Interviewer: The starting design is a 63-residue minibinder against a Panacea domain-containing protein from Bacteroides.

Target: MKTPIEINKIKAVILYILQESGGTLDLITLFKKMYFSQKLYLARYGRIIFNDSFRAKRRGPVPSFTYHSFKCIFNNIENISEDVKNFDSSFKLYVTDGIKYVEADDVPNMKEIARMEQKTIQEILSQTKHLTPDELSERSHDSAWESANKRAKNDPTDDYISIVNMAKAGGATHNVINYIHQSQQMEAFCAG

Starting binder: MAKEEIKKAWKEVKKVHKSEDEKAAEKLEKKLKKLAKKHGDEIEVERNPYGQPDDGDIQLILK

Modelled complex:
Amino acid sequence: MKTPIEINKIKAVILYILQESGGTLDLITLFKKMYFSQKLYLARYGRIIFNDSFRAKRRGPVPSFTYHSFKCIFNNIENISEDVKNFDSSFKLYVTDGIKYVEADDVPNMKEIARMEQKTIQEILSQTKHLTPDELSERSHDSAWESANKRAKNDPTDDYISIVNMAKAGGATHNVINYIHQSQQMEAFCAG
Amino acid sequence: MAKEEIKKAWKEVKKVHKSEDEKAAEKLEKKLKKLAKKHGDEIEVERNPYGQPDDGDIQLILK
Repeated sequence: MKTPIEINKIKAVILYILQESGGTLDLITLFKKMYFSQKLYLARYGRIIFNDSFRAKRRGPVPSFTYHSFKCIFNNIENISEDVKNFDSSFKLYVTDGIKYVEADDVPNMKEIARMEQKTIQEILSQTKHLTPDELSERSHDSAWESANKRAKNDPTDDYISIVNMAKAGGATHNVINYIHQSQQMEAFCAG
Repeated sequence: MAKEEIKKAWKEVKKVHKSEDEKAAEKLEKKLKKLAKKHGDEIEVERNPYGQPDDGDIQLILK
């Protein structure tokens, strides 16, 4: 269950990506740009930009809360939770020629996005602006995706991409991996 | 007990990571060093191990 603070951060990141991409993206392109941004930031700083878990699907990594929330609209689900309803209200979701699109219907709250997070997102947007959804999907089949996909063959519900593997796939040094482990240990200590 | 103090400190560290406020990090570092003296068997405080710190890159480490 995600907190309102976590949901607001995810929304701000998506709206920012959309704003910087001309206001609208297809679903595949959006999800891969989210994934590459998170991967790069993890690899550099040992931290996530936003708390949305990525699942290994056939077309590459998919942010779980975001995809669930958008599916509620695309599939006309009737009993949508208040969290999902509020999240979806900032977007226009539509299908054109069989392709699912997300259009920004709100302004990103830039106070949610730290300076280095914004810089990382901008680098990804610049590096990927010329790539098609198919090219983005193919690039997203990295070692972190492959590890999660292998686990999912044994247990289909175990397809989450670990942040440690995501960081490694992004080129993280041993020191950055240690930082992630230290943070995970602290999170576990604080949770228990 | 130490656990509640450490949980509170961890929340402050994560807040500084989000704000990237170096003045807040310097202030928090002083506070955390005092906490580490008090609980030296359990925690350690470190700035970015990669040389020059990024603004607000303070870490609380569980021993």

How does it sit?

Designer: The binder's first helix and second strand lie against the target helix running from Asn175 to Cys190. Binder Ile6, Trp10, Leu60 and Leu62 gather around target Met186, while binder His17, Lys18 and Glu20 reach target Arg47, Glu112 and Arg115. All structures and binding effects here are computed, with no experimental test.

Interviewer: Will the target be bound less tightly after I6K?

Designer: Yes, far less tightly, the prediction says. Ile6, in the first helix, rests against target Met186 and Phe189. With lysine, no reliable bound arrangement emerges, probably because a charge suits that greasy patch poorly. The starting design remains the running best.

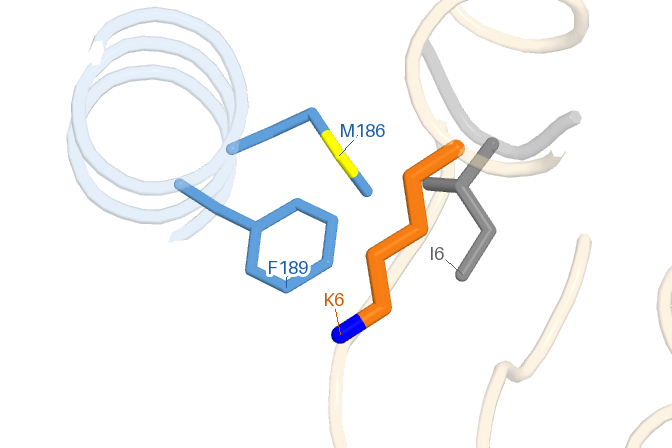
I6K laid onto the earlier pose beside target Met186 and Phe189, with the old side chain gray, the new orange and target residues blue. In every panel, a dashed line is a polar contact in that particular model; some don't hold up in repeat predictions, and the text doesn't count them.

Interviewer: Any binding benefit from H17Q+E20I?

Designer: Yes, a predicted benefit, making this the running best. In the first helix, glutamine keeps histidine's contact with target Arg47 and adds hydrogen bonds to Arg47 and Tyr179. In the following loop, isoleucine gives up glutamate's bonds to the backbone of target Arg115 and Met116, settling against Tyr45 and Met116. Either change could be responsible.

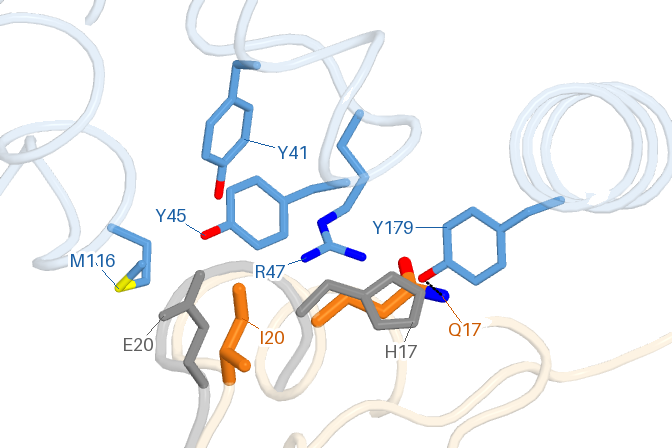
H17Q and E20I near target Tyr45, Arg47, Met116 and Tyr179, with the old binder laid onto the new pose.

Interviewer: Is Q17D+Y50D+D57N+Q59S worth making?

Designer: Probably not; binding is predicted to fall steeply. Asp17 gains a salt bridge to target Arg47, while loop residue 57 loses one. Loop residue 50 leaves target Tyr179 for Asn175, and on the strand, Ser59 only grazes Tyr179, without glutamine's bonds to it and Ser183. Uncovering Tyr179 may be the shared cost. The running best stands.

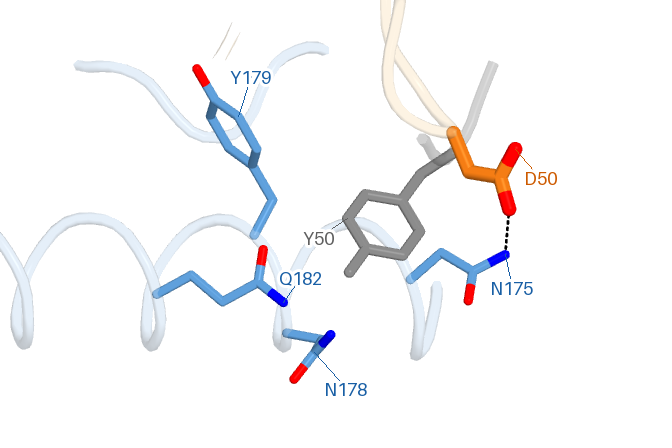
Y50D near target Asn175, Tyr179 and Gln182.

Interviewer: Is K18F+Y50F likely to gain or lose affinity?

Designer: Likely to lose a great deal, with no dependable pose, so it is dropped. In the running best, Lys18 in the first helix hydrogen-bonds to the backbone of target Glu112, and Tyr50 leans on target Tyr179. Phenylalanine cannot make lysine's bond, whereas at 50 it only removes a hydroxyl. That casts suspicion on K18F without isolating it.

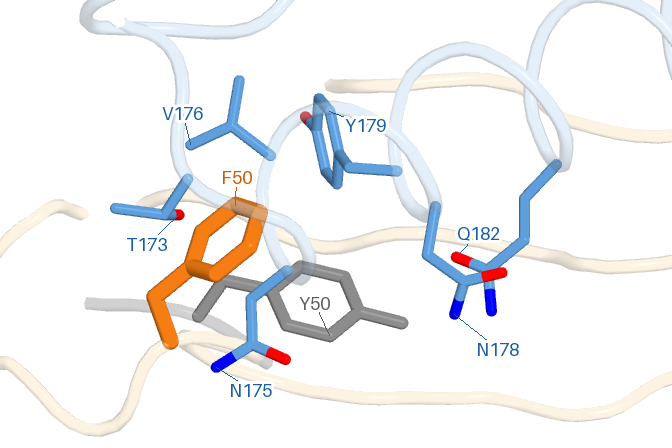
Y50F laid onto the earlier pose near target Asn175, Val176 and Tyr179.

Interviewer: Is K3E+L60K a weaker or stronger partner?

Designer: Much weaker, it appears, and no convincing complex forms. Lys3, early in the first helix, touches target Phe189 and donates hydrogen bonds to the backbone of Phe189 and Gly192, which glutamate cannot do. L60K puts a charge where the strand meets target Met186. Both are plausible harms, and neither is kept.

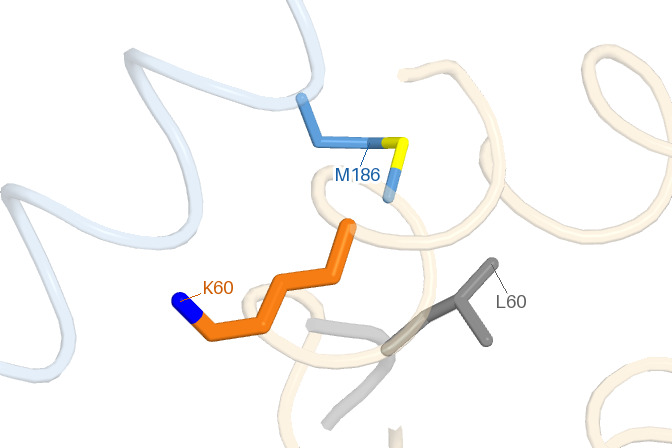
L60K laid onto the earlier pose beside target Met186.

Interviewer: Will the target be held less tightly after K3L+I61L?

Designer: Yes, far less tightly by prediction, with no trustworthy pose. Leucine also lacks Lys3's hydrogen-bonding group. Ile61 lies against target Gln182, and leucine's different branching may suit the strand less well. The two effects cannot be separated, and the running best stays.

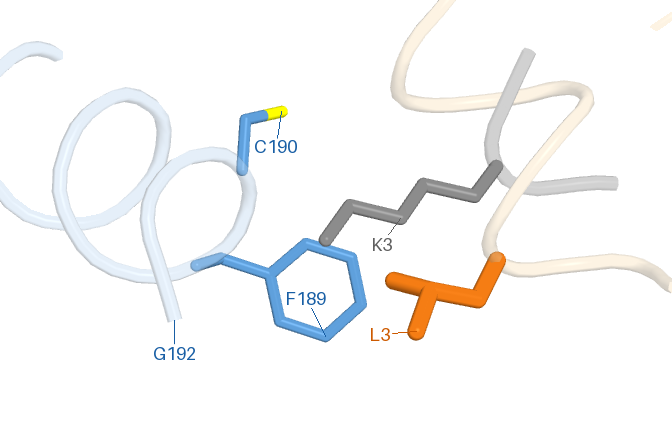
K3L near target Phe189, Cys190 and Gly192.

Interviewer: Any binding benefit from E26D?

Designer: Yes, a benefit is predicted, and it joins the running best. Position 26 is in the binder's second helix, where neither acid makes lasting contact with the target. The contacts don't explain this gain.

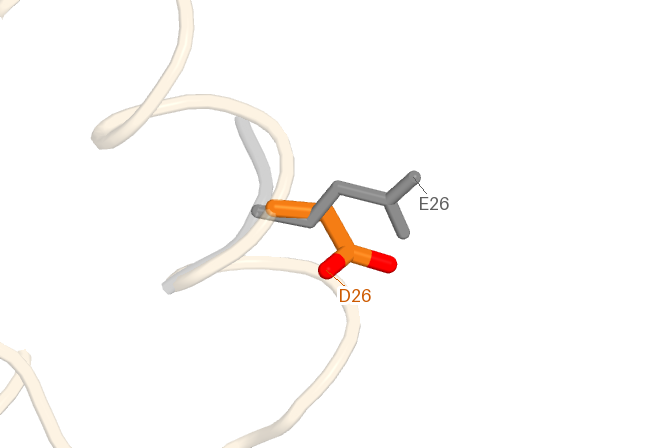
E26D, with no target residue close enough to be drawn.

Interviewer: What about I20E+Q52S? Worth it?

Designer: Probably, yes. A gain in binding is predicted, and both carry forward. Glu20 recovers its hydrogen bonds to the backbone of target Arg115 and Met116. Loop residue 52 goes from brushing target Arg44 to no steady contact. Binder Pro53 and Asp54 now meet target Tyr45, which Ile20 had touched, and Asp54 pairs with Arg47. The loop's new fit may contribute.

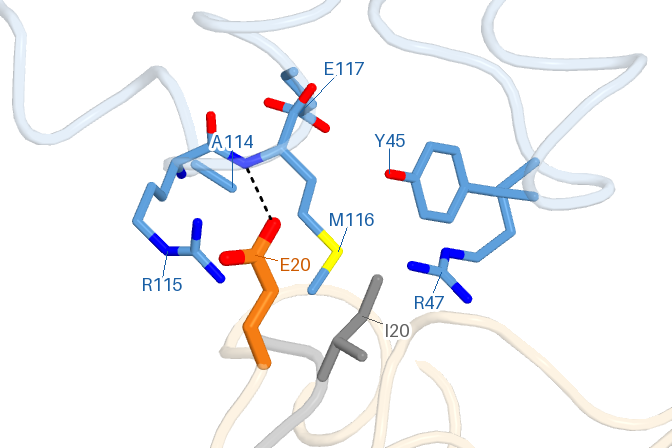
I20E near target Tyr45, Ala114, Arg115 and Met116.

Interviewer: Is Q17H+Y50F+S52K+D57N likely to gain or lose affinity?

Designer: Likely to gain, and it becomes the running best. His17 still touches target Arg47 but lacks glutamine's hydrogen bonds. Phe50 loses tyrosine's bond to the backbone of target Tyr45, yet stays nestled among Tyr45, Asn175, Val176 and Tyr179. Lys52 makes no steady contact. Asn57 loses the salt bridge to Arg47 but keeps its bond to Tyr179. Meanwhile, binder Asp54 switches from target Arg47 to Arg115, and Asp55 settles on Tyr45. No single substitution earns the credit, though Phe50 is evidently acceptable here.

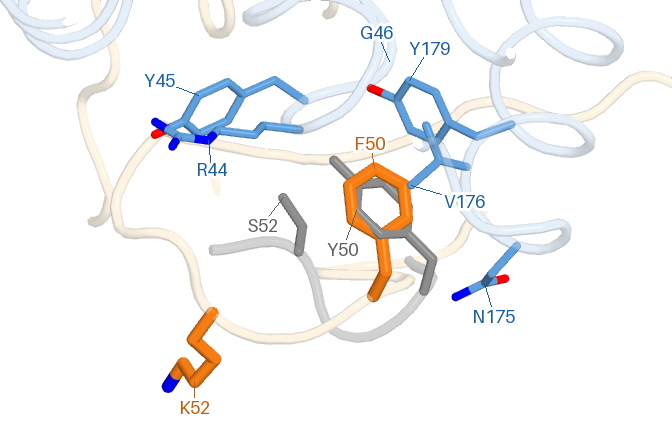
Y50F and S52K near target Arg44, Tyr45, Val176 and Tyr179.

Interviewer: Does D55E+L60Y make a weaker or stronger partner?

Designer: Far weaker, it appears, so it is set aside. In the loop, the longer Glu55 hydrogen-bonds to target Tyr45 but loses aspartate's salt bridge to Arg47. Tyr60 still touches target Met186, though its bulk may shift the binder: Pro49 and Pro53 lose their contacts with target Tyr179 and Tyr45.

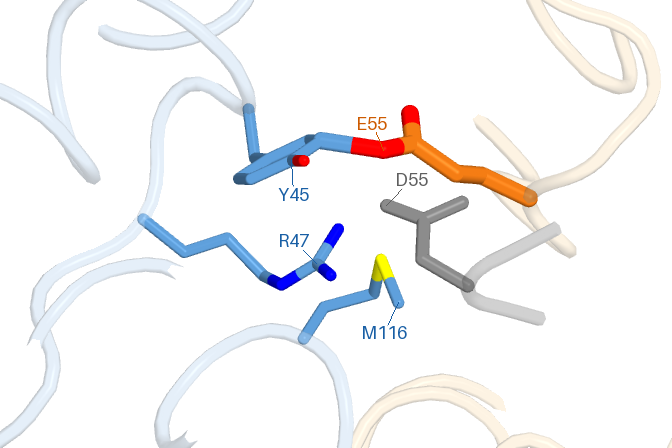
D55E near target Tyr45, Arg47 and Met116.

Interviewer: Will binding be less tight after F50V?

Designer: Yes, less tight in the prediction, so Phe50 stays. Valine still reaches target Tyr45, Val176 and Tyr179, but not Asn175, and binder Asp54 lets go of target Arg115. Both side chains are hydrophobic, so the ring's size and shape seem to matter.

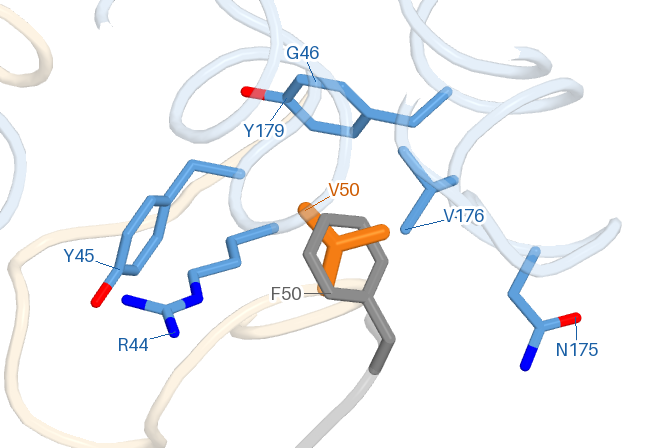
F50V near target Tyr45, Asn175, Val176 and Tyr179.

Interviewer: Any binding benefit from Q59Y?

Designer: None. It's a large predicted liability, and Gln59 remains. From the strand, glutamine hydrogen-bonds to target Ser183 and the backbone of Tyr179, and lies against Gln182. Tyrosine still touches Tyr179 but bonds to the backbone of Tyr45 instead, and binder Glu20 loses part of its grip. A ring seems unable to replace the slender amide.

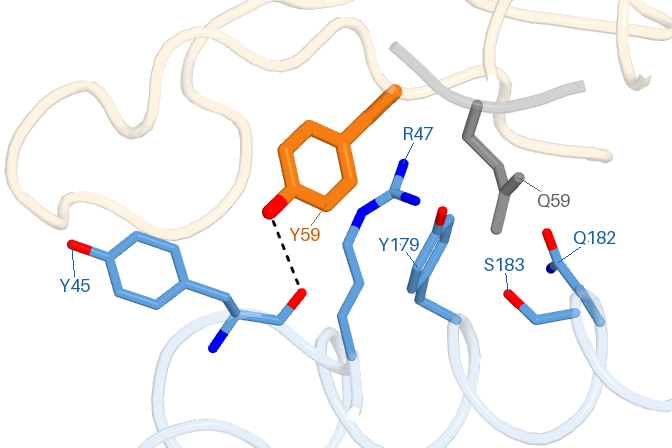
Q59Y near target Tyr45, Tyr179, Gln182 and Ser183.

Interviewer: Would E20D be worth it?

Designer: Probably not; binding is predicted to fall, so Glu20 is retained. Aspartate still touches target Ala114 and Arg115, but loses Met116 and the backbone hydrogen bonds. Binder Lys18 also loses its salt bridge to target Glu112. With the charge unchanged, the likely problem is shorter reach.

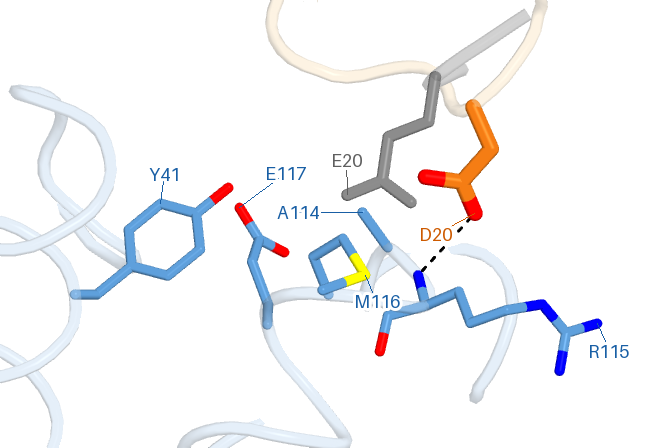
E20D near target Ala114, Arg115 and Met116.

Interviewer: Should F50V+D54L gain or lose affinity?

Designer: It is likely to lose, leaving the running best unchanged. Val50 now just skims target Asn175 and Val176. In the same loop, Leu54 trades aspartate's salt bridge to target Arg115 for contact with Tyr45 and Met116, while binder Asp55 takes over Arg115. F50V is unfavorable alone, so leucine's own effect is unclear, but it offers no rescue.

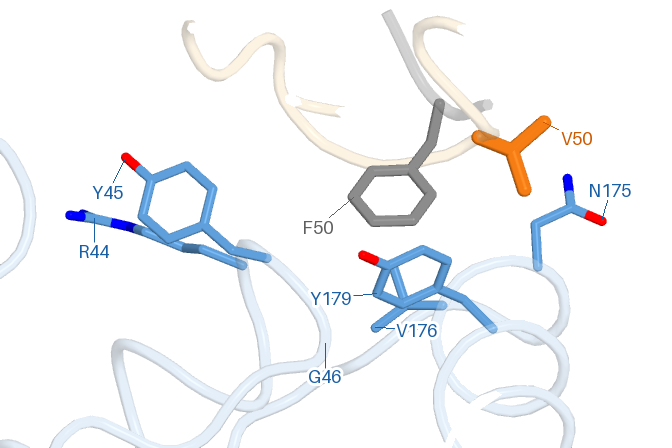
F50V near target Tyr45, Asn175, Val176 and Tyr179.

Interviewer: Is K3W+E20D+N57D+I61F a weaker or stronger partner?

Designer: Much weaker, it appears, with no credible pose, and nothing is kept. The mutant replaces the lysine that bonds to the target's end, shortens Glu20, restores a charge beside target Tyr179 and puts a ring where Ile61 meets target Gln182. Only E20D is known to lower predicted binding alone.

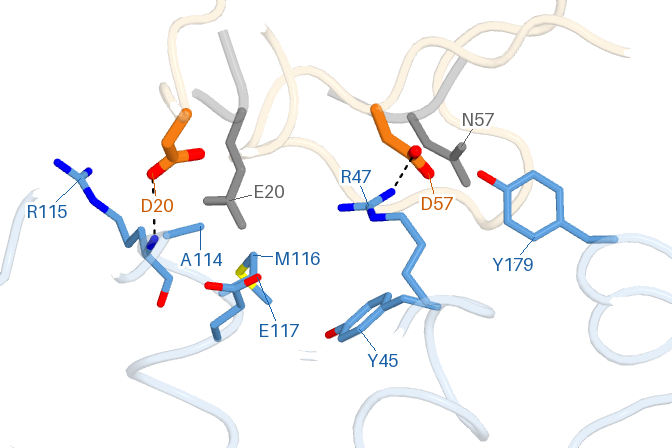
E20D and N57D near target Arg47, Arg115, Met116 and Tyr179.

Interviewer: Will the target be bound less tightly after Q59E+L62F?

Designer: Yes, far less tightly as modeled, so both are discarded. Glu59 still touches target Tyr179 but loses glutamine's hydrogen bonds, plausibly because it has no amide to donate to a backbone carbonyl. Further along the strand, Phe62 keeps target Met186 and Phe189 and adds Gln185 and a backbone bond to Gln182. Binder Trp10, however, loses its contact with target Ser183 and its bond to Glu187.

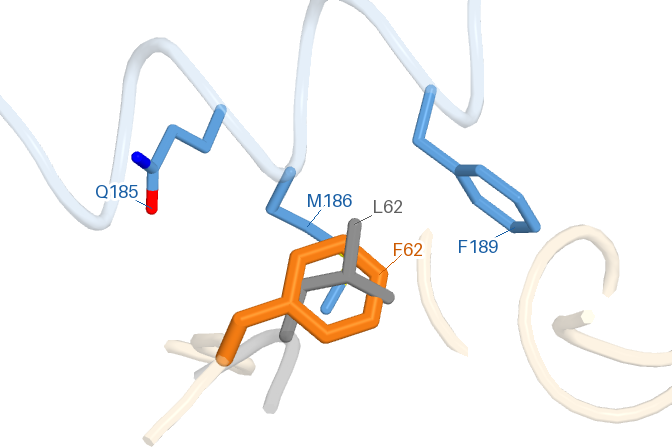
L62F near target Gln185, Met186 and Phe189.

Interviewer: Any binding benefit from N57S+Q59N?

Designer: None. It's a predicted liability, and neither is kept. Ser57 bonds to target Arg47 instead of Tyr179. Asn59 still touches Tyr179 but bonds to Gln182, leaving Ser183 and the Tyr179 backbone. Both side chains are shorter and may not reach their former partners.

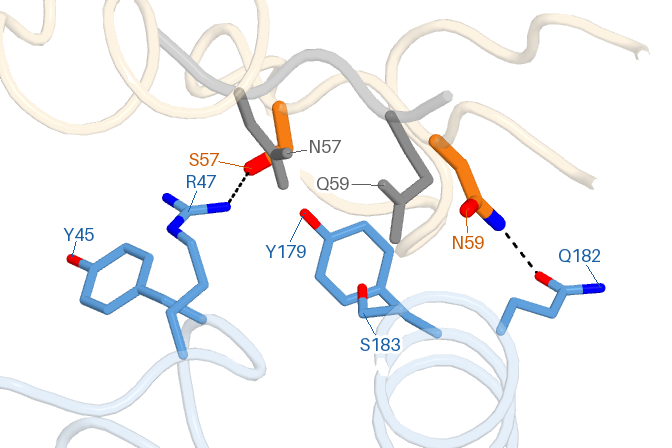
N57S and Q59N near target Arg47, Tyr179, Gln182 and Ser183.

Interviewer: Which design is best overall?

Designer: The one reached with Q17H+Y50F+S52K+D57N. It differs from the start by E26D+Y50F+Q52K+D57N, has a confidently modeled interface and is predicted to bind far better.

Final binder: MAKEEIKKAWKEVKKVHKSEDEKAADKLEKKLKKLAKKHGDEIEVERNPFGKPDDGNIQLILK

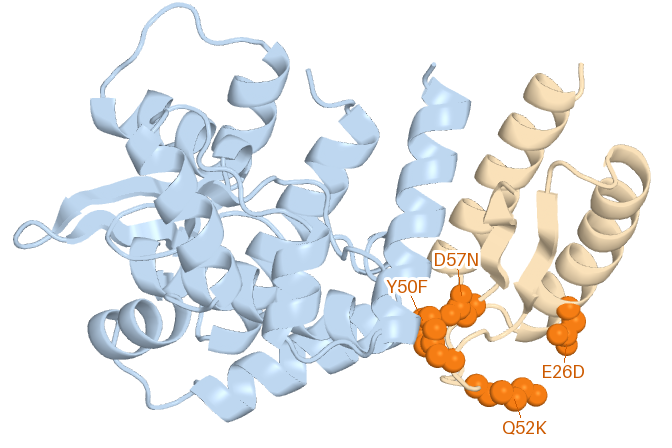
The whole final complex, with the target pale blue, the binder pale orange and side chains that differ from the start as orange spheres.

Interviewer: What does this target want from a binder?

Designer: The predictions favor hydrophobic cover for target Met186 and Phe189, supplied by binder Ile6, Trp10, Leu60 and Leu62, with Lys3 bonding to the backbone nearby. They favor an aromatic ring at binder position 50, among target Tyr45, Val176 and Tyr179, and glutamine at 59 for target Tyr179 and Ser183. At 20, glutamate reaches the backbone of target Arg115 and Met116, although isoleucine also appears in an improved mutant.

The best model also pairs binder Lys14, Lys18, Asp54 and Asp55 with target Glu187, Glu112, Arg115 and Arg47, respectively, though no substitution tests these alone. The clearest things to avoid are a charge at binder position 6, aspartate at 20, a small side chain like valine at 50 and a bulky ring at 59. Every mutant replacing Lys3 or Leu60 also fares badly in the predictions, though always alongside other changes.